User: A phenylalanine on a helix sits amid this site on a nucleotide kinase from an unclassified Siphonobacter, possibly one domain of the protein.

Target: MKIGNIILLTGNFGIGKSSIIQGEGRQEGRFYVHSNGWQVLGDRNGADVALKNISKADLLNGLRNYPGNLIITGVYFQSHKDLDIYSKYHHLHVIFLRTSKANNRLRIKSRGGKWNEQTWAENHNSLLKLFDLCTRKRITRLVMDNDRPLDVVRAEFWQYLNSLGNENPGTT

Starting minibinder: MSFRSTREFFEDYAEYLENRRERGEGDIEEFEYEERPDDDDDYYRREVRYRTRDGDEYIVRFRVRR

This is the structural model for those sequences.
Amino acid sequence: MKIGNIILLTGNFGIGKSSIIQGEGRQEGRFYVHSNGWQVLGDRNGADVALKNISKADLLNGLRNYPGNLIITGVYFQSHKDLDIYSKYHHLHVIFLRTSKANNRLRIKSRGGKWNEQTWAENHNSLLKLFDLCTRKRITRLVMDNDRPLDVVRAEFWQYLNSLGNENPGTT
Amino acid sequence: MSFRSTREFFEDYAEYLENRRERGEGDIEEFEYEERPDDDDDYYRREVRYRTRDGDEYIVRFRVRR
Repeated sequence: MKIGNIILLTGNFGIGKSSIIQGEGRQEGRFYVHSNGWQVLGDRNGADVALKNISKADLLNGLRNYPGNLIITGVYFQSHKDLDIYSKYHHLHVIFLRTSKANNRLRIKSRGGKWNEQTWAENHNSLLKLFDLCTRKRITRLVMDNDRPLDVVRAEFWQYLNSLGNENPGTT
Repeated sequence: MSFRSTREFFEDYAEYLENRRERGEGDIEEFEYEERPDDDDDYYRREVRYRTRDGDEYIVRFRVRR
């Protein structure tokens, strides 16, 4: 019935989502394919580059023909309609990667970036709306604390994803 | 430190729900907030429950490390 899992990795800007999803693999078309079988839509940094020469609607509708385990990240991939597409043929899990506001600001400043309070607040509110949307749709969701060292968070993230891998070829 | 970001997210989400109910936005009719003990003394639980006008009930639980 379901053809795999989709992890939608969300979080405010500058918290390290792309760093969390890094791993050994290679680019294959519109996906970065990890050696462990998980496939990142777009490149190893996220989904934005997957939109080259294709509409979002066509890209996402094509996922119904793409069995296996997928990782999607990016603000343009989190709408009500997007979630419906992800849930139809895959088991959808939404991960809310979180830091405190203070730590988010410190991390951005420590890397030479500029802190924008209004942008942070707007994205934060959008994440609250998304969390409630997942609640209303009864979609599996979890909040993952990113106030910890990157290696610890990355290990927790991949441990969770690996626990889901039992739904791949062994079921067919 | 991990406790602060999770606690802050839960508090902001509960406030978001309450504000929607108060402004009449969406379909939220009834709203409750509770804090409960956990079986593990290093944790406690926070819970938000709300009901919509069509009778559906939603429960969101956070397990928070002390």

How do they meet?

Model: That residue, Phe131, touches the binder's Phe9, Tyr13, Val60 and Phe62. The binder has 66 residues, so higher numbers always belong to the target. All structures and effects here come from prediction, and real binding may differ.

User: What does Phe10 to Ile do?

Model: It gives a predicted gain and becomes the running best. Neither side chain at this helix position keeps contact with the target, so the effect is probably indirect. Nearby, Ser5 now meets Arg98.

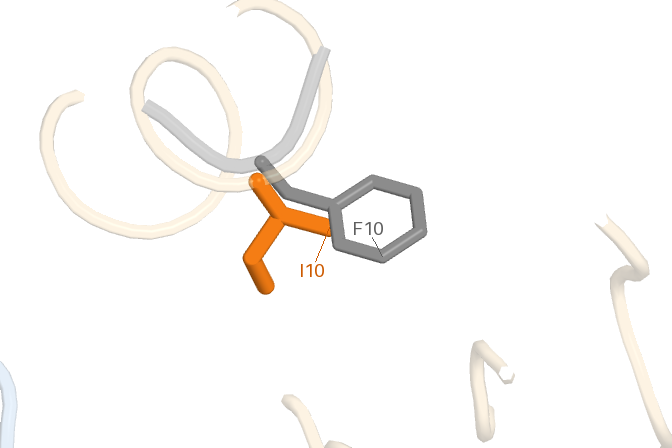
Phe10 to Ile, with the old side chain gray and the new orange; target residues, blue in close-ups, are too distant to appear. The close-ups each come from a single predicted structure, whose polar contacts are dashed; only those that persist from model to model count as bonds in the text.

User: And Asp27 to Glu, Tyr50 to Met and Glu57 to Ala?

Model: Predicted binding is greatly reduced, and the mutant cannot be placed reliably. Loop residue Asp27 normally forms a salt bridge with Arg136, while Tyr50, on a strand, hydrogen-bonds to Asp132 and Arg136. Methionine lacks that hydroxyl, which may contribute.

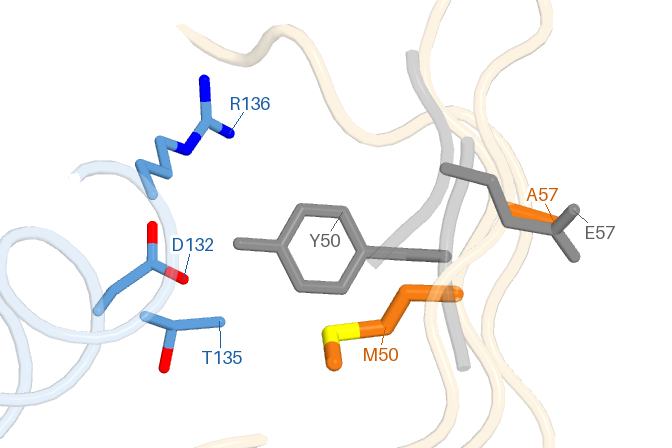
Tyr50 to Met and Glu57 to Ala, overlaid on the earlier pose beside Asp132, Thr135 and Arg136.

User: How about Phe9 to Tyr with Tyr16 to Arg?

Model: A large predicted loss, with the binding position left uncertain. Phe9 ordinarily nestles among Arg98, Leu128, Phe131 and Val143, a largely greasy setting for a hydroxyl. Arginine replacing Tyr16 could put positive charge beside Lys129. Either might be responsible.

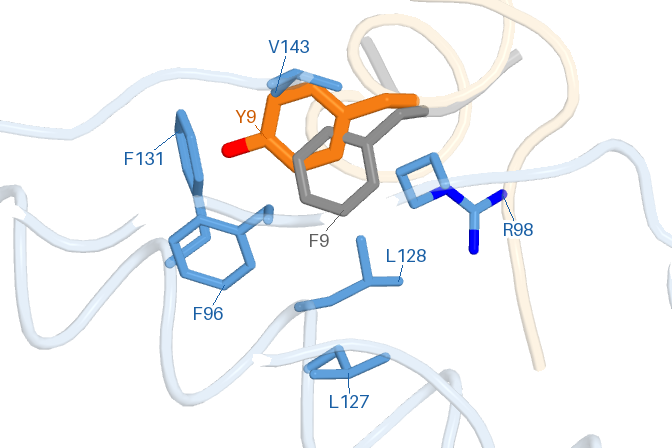
Phe9 to Tyr, superimposed on the earlier pose near Arg98, Leu128, Phe131 and Val143.

User: What about Phe3 to His and Ser5 to Ala?

Model: This mutant is predicted to bind better and becomes the running best. His3, just before the helix, grazes Asp145 and Arg148. Ala5 still rests against Arg98 and Thr99, and although serine's hydrogen bond to Asp145 goes, Thr6 now bonds there through backbone and side chain. The helix tip may sit better, though neither edit is isolated.

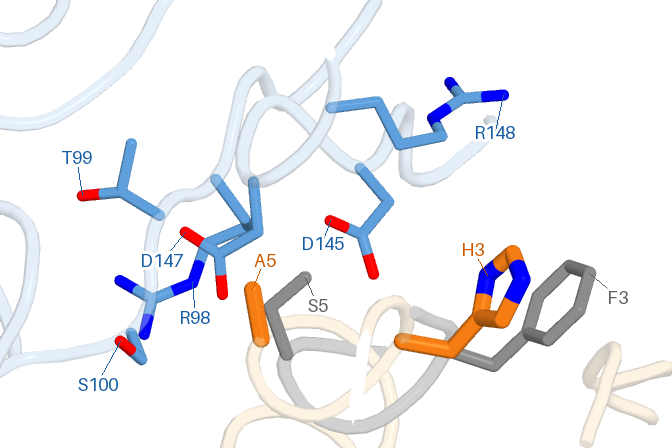
Ser5 to Ala and Phe3 to His, near Arg98, Thr99, Asp145 and Arg148.

User: Arg20 to Gln, Arg46 to Leu and Ile59 to Arg?

Model: Together they bring a large predicted gain, making a new running best. None of these helix and strand positions holds onto the target before or after, so the cause is unclear. Elsewhere, Met1 reaches Val152, Ala5 meets Ser100, and Arg4's backbone hydrogen-bonds to Asp145.

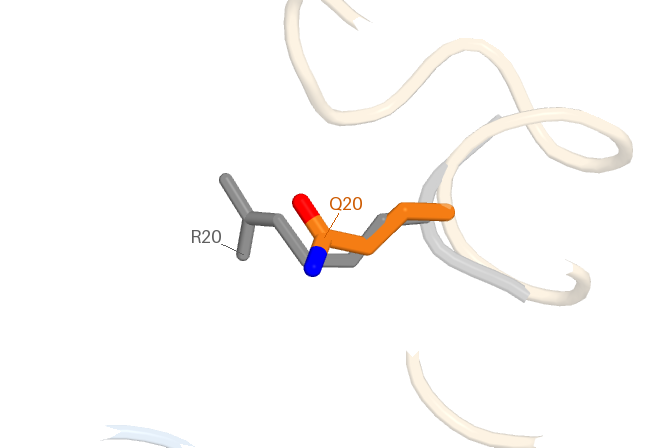
Arg20 to Gln, with no target residue within drawing range.

User: What happens with Phe9 to Tyr, Asp12 to Met and Tyr50 to His?

Model: The mutant is predicted to bind far more weakly. Tyr9 stays by Phe131 but trades Leu127 for Phe96. Met12 cannot keep aspartate's hydrogen bond to His124, and His50 bonds to Asp132 but no longer to Arg136. The missing bonds may matter, though both mutants with Tyr9 fare badly.

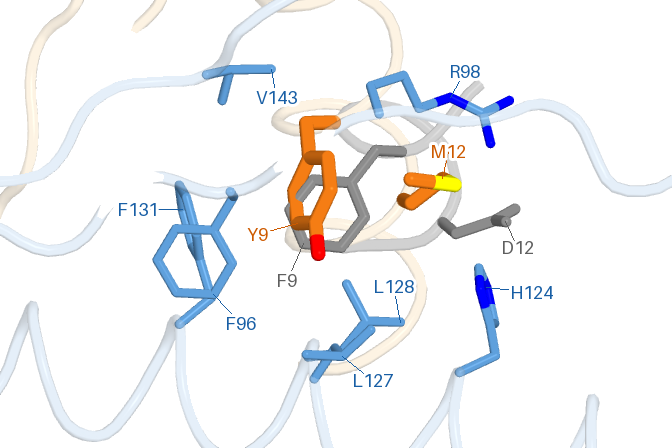
Phe9 to Tyr and Asp12 to Met, beside Phe96, His124, Leu127 and Phe131.

User: Ala5 to Tyr, Glu8 to Asp and Glu57 to Asp?

Model: These are expected to hurt. Tyr5 hydrogen-bonds to Asp147 but loses alanine's fit against Arg98 and Thr99 and its backbone bond to Asp145. Asp8, perhaps too short, gives up glutamate's salt bridge with Arg98, and Asp57 loses a backbone bond to Arg138.

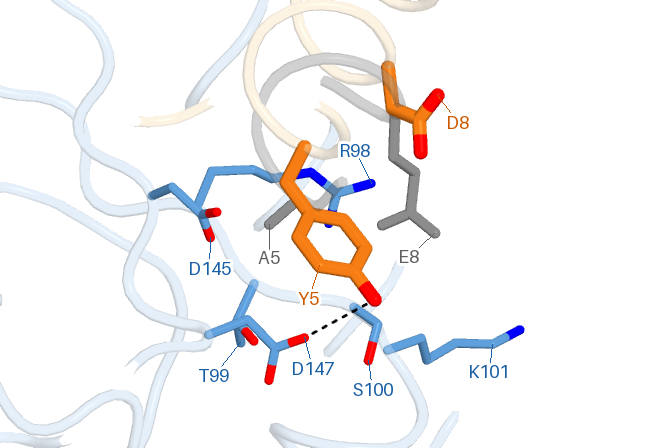
Ala5 to Tyr and Glu8 to Asp, near Arg98, Thr99, Asp145 and Asp147.

User: Does Arg36 to Tyr with Asp41 to Pro matter?

Model: Predicted binding is essentially unchanged, so the running best stands. These strand and loop positions stay clear of the target.

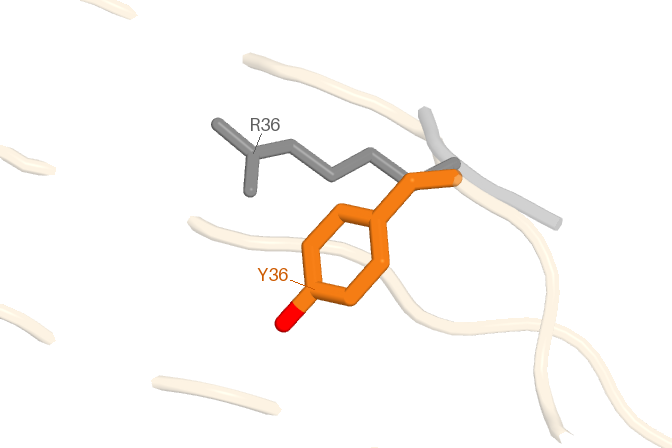
Arg36 to Tyr, with no target residue nearby.

User: And Asn19 to Asp with Asp41 to Pro?

Model: No real predicted change follows. Position 19 is on the binding helix, but neither amide nor acid finds a lasting partner.

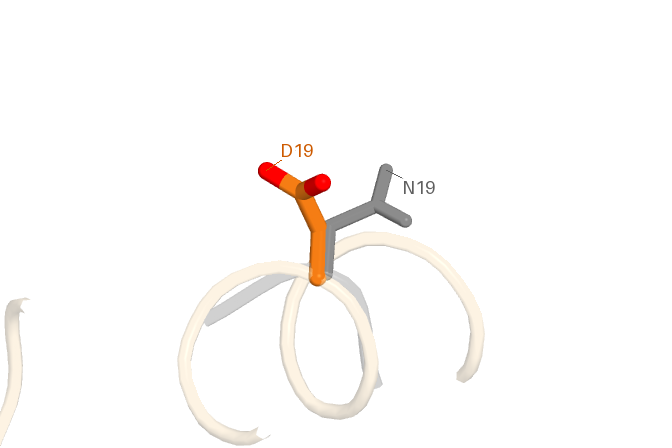
Asn19 to Asp, too far from the target for its residues to appear.

User: What of Tyr50 to Arg and Tyr58 to Leu?

Model: The pair is predicted to bind much worse. Arg50 forms a salt bridge with Asp132 but brings positive charge close to Arg136, where tyrosine hydrogen-bonds to both. Repulsion may offset the new bridge. Leu58 keeps its strand position against Thr135, Arg136 and Arg138, though with less surface to offer.

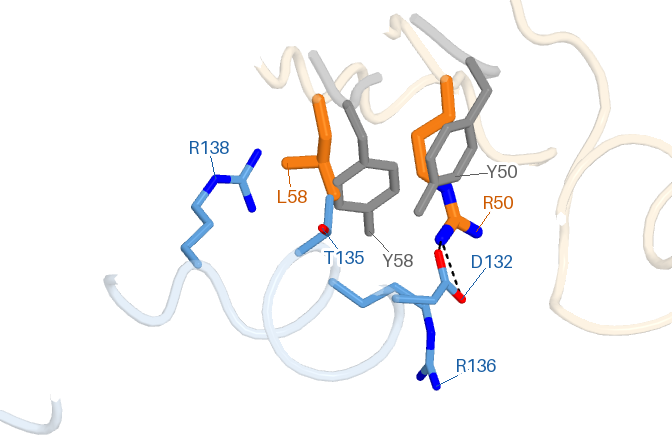
Tyr50 to Arg and Tyr58 to Leu, beside Asp132, Thr135, Arg136 and Arg138.

User: Glu8 to Ser, Tyr50 to Phe and Val60 to Thr?

Model: Predicted binding is reduced. Ser8 drops glutamate's links to Arg98, Ser100 and the Lys101 backbone. Phe50 lies against Thr135 and Arg136 but has no hydroxyl for hydrogen bonding. Thr60, on a strand, keeps Phe131, leaves Thr135 and hydrogen-bonds to Arg141.

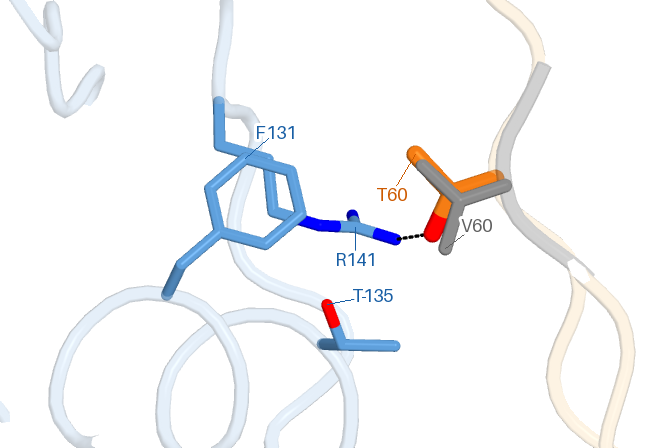
Val60 to Thr, with Phe131, Thr135 and Arg141.

User: What about Asp41 to Pro alone?

Model: It is predicted to bind about as well as the running best. This loop, away from the interface, apparently tolerates proline's rigidity.

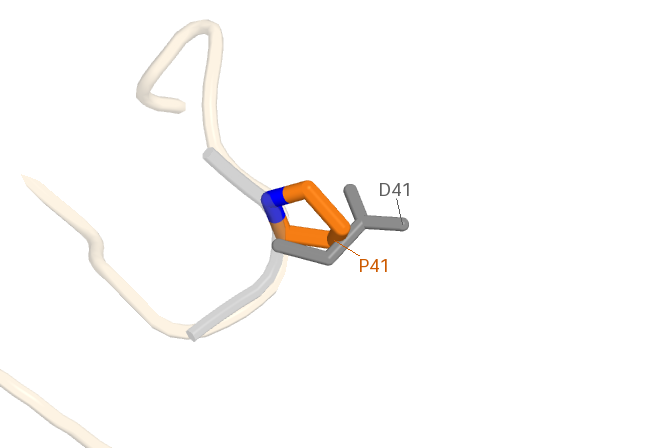
Asp41 to Pro, with no target residue in range.

User: Ser2 to Phe, Glu8 to Asp and Leu17 to Glu?

Model: The predicted loss is large, and no dependable binding arrangement emerges. Shortening Glu8 may weaken its reach to Arg98, while Glu17 could bring like charge toward Asp132, which leucine only brushes. Phe2 adds bulk where serine skims Asp145 and Arg148.

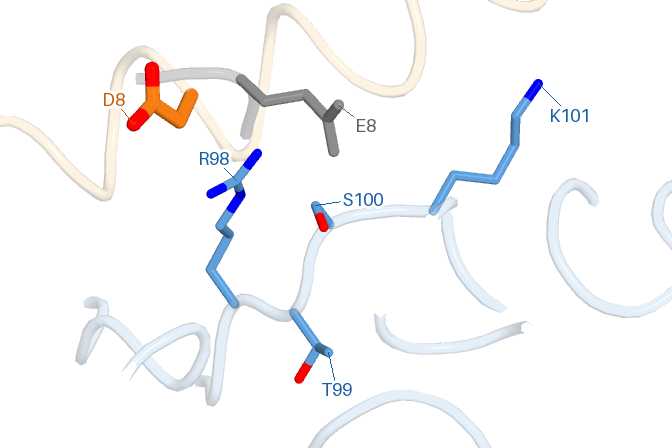
Glu8 to Asp, near Arg98, Thr99, Ser100 and Lys101.

User: How does Arg21 to Tyr fare?

Model: Predicted binding stays about level. Neither residue at this helix position engages the target.

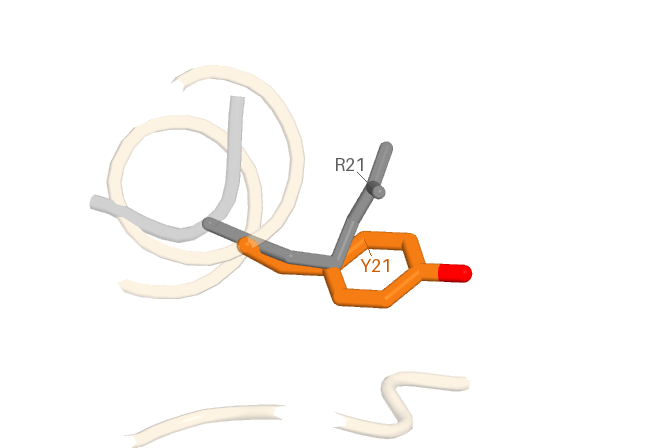
Arg21 to Tyr, with no target residue close enough to show.

User: And Ile28 to His?

Model: This edit is expected to hurt badly. Isoleucine only grazes Arg136 and histidine makes no lasting contact, which hardly explains so much. The hydrophobic side chain may support the loop carrying Asp27. Farther away, Ala5 and Glu8 both slip off Ser100.

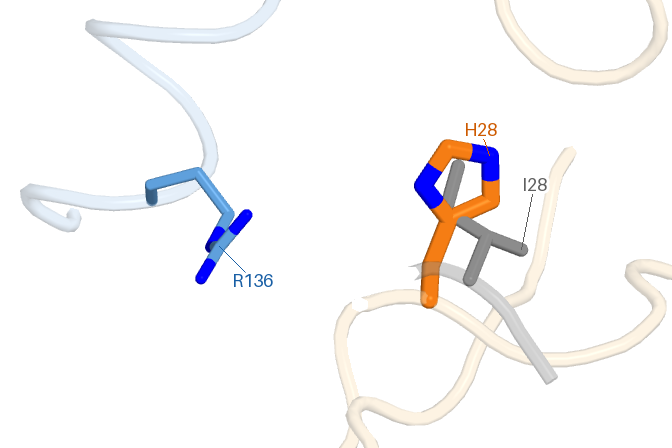
Ile28 to His, beside Arg136.

User: Arg4 to Glu, Ala5 to Asn and Phe9 to Ile?

Model: The mutant is predicted to bind more weakly. Positions 4 and 5 lose their backbone bonds to Asp145, which Glu4 might repel. The smaller Ile9 keeps Phe131 and Val143 but misses Arg98, Leu127 and Leu128, suggesting an underfilled pocket.

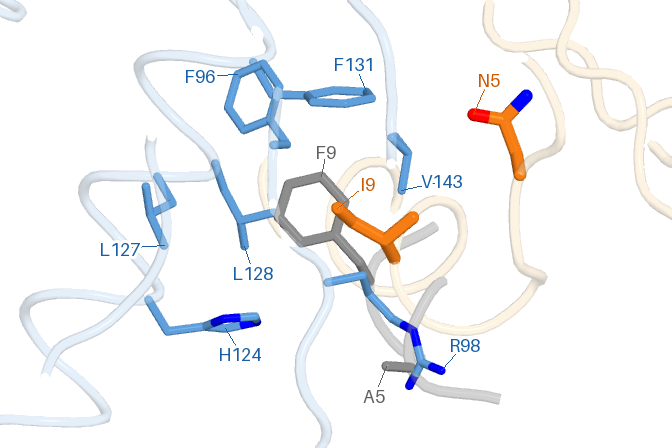
Phe9 to Ile and Ala5 to Asn, with Arg98, Leu127, Leu128, Phe131 and Val143.

User: What about Tyr16 to Asn with Val60 to Thr?

Model: Predicted binding is about the same. Asn16 largely gives up tyrosine's contact with Leu128 and Lys129, while Thr60 again hydrogen-bonds to Arg141. Unless these cancel, both positions are tolerant, which would point to Ser8 or Phe50 in the earlier Thr60 mutant's predicted loss.

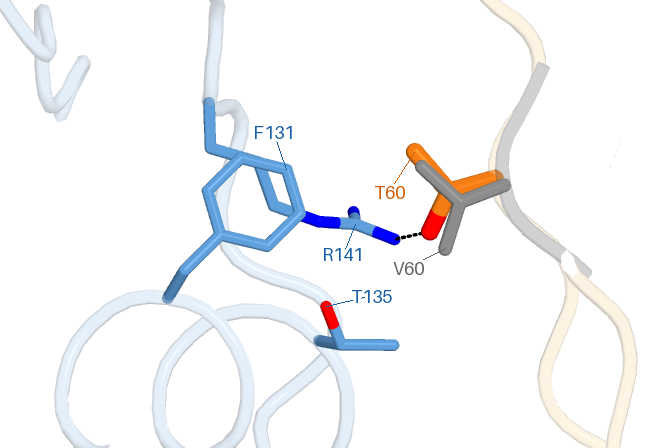
Val60 to Thr, near Phe131, Thr135 and Arg141.

User: Val48 to Ile?

Model: There is no clear predicted gain or loss. Even with an extra carbon, this strand residue stays off the target.

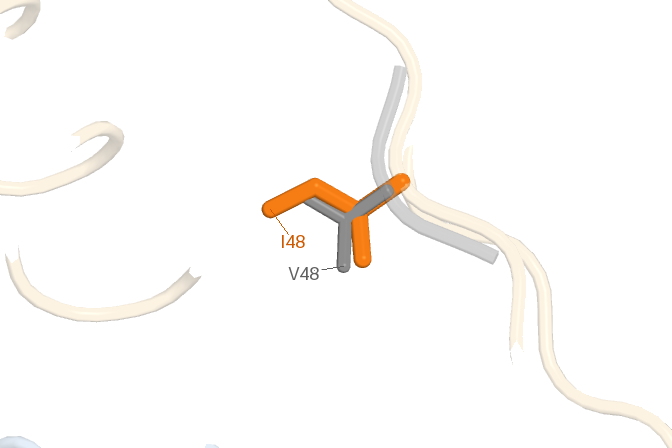
Val48 to Ile, with no target residue near enough to draw.

User: And Ala5 to Lys?

Model: It is predicted to bind worse. Alanine tucks among Arg98, Thr99, Ser100 and Asp147, its backbone bonded to Asp145. Lysine keeps none of this, and Met1 leaves Arg148, Pro149 and Val152. As with tyrosine and asparagine, the side chain may simply be too big.

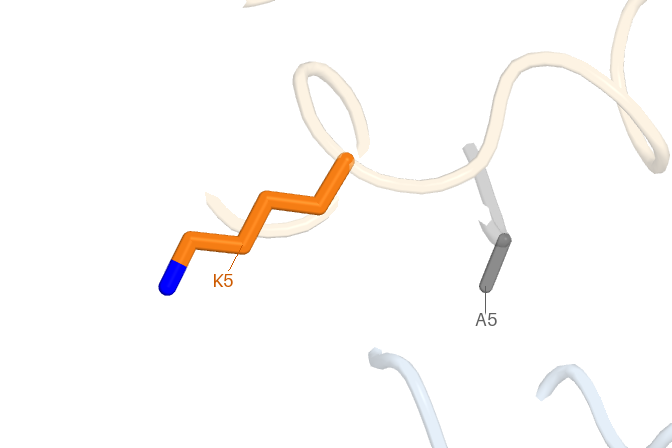
Ala5 to Lys, with the old binder overlaid on the new pose and no target residue in range.

User: Which design comes out best, and what does this target want?

Model: The best carries Phe3 to His, Ser5 to Ala, Phe10 to Ile, Arg20 to Gln, Arg46 to Leu and Ile59 to Arg. It is predicted to bind far more tightly than the start, with a confidently modelled interface.

Final sequence: MSHRATREFIEDYAEYLENQRERGEGDIEEFEYEERPDDDDDYYRLEVRYRTRDGDEYRVRFRVRR

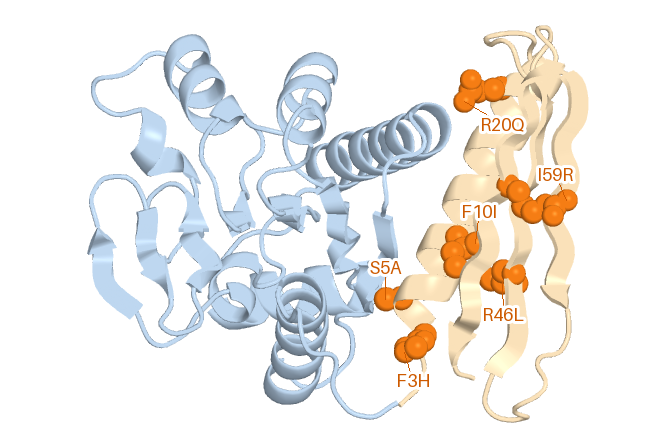
The final complex, with the target pale blue, the binder pale orange and changed side chains as orange spheres.

The predictions favor a hydrophobic center around Phe131, formed by Phe9, Tyr13, Val60 and Phe62. At the helix tip, they favor a small residue at position 5, with the backbone and Thr6 bonding to Asp145. Around the rim, they favor glutamate at 8 to reach Arg98, aspartate at 12 for His124, and Asp27 and Tyr58 against Arg136. Tyrosine at 50 suits the oppositely charged Asp132 and Arg136 by bonding to both. Much of this is inferred from combined edits or unchanged contacts.

They argue against bulk at 5, shortening Glu8, or replacing Phe9, Ile28 or Tyr50. Positions 19, 21, 36, 41 and 48 appear tolerant, but other residues off the interface can still shift predicted binding considerably.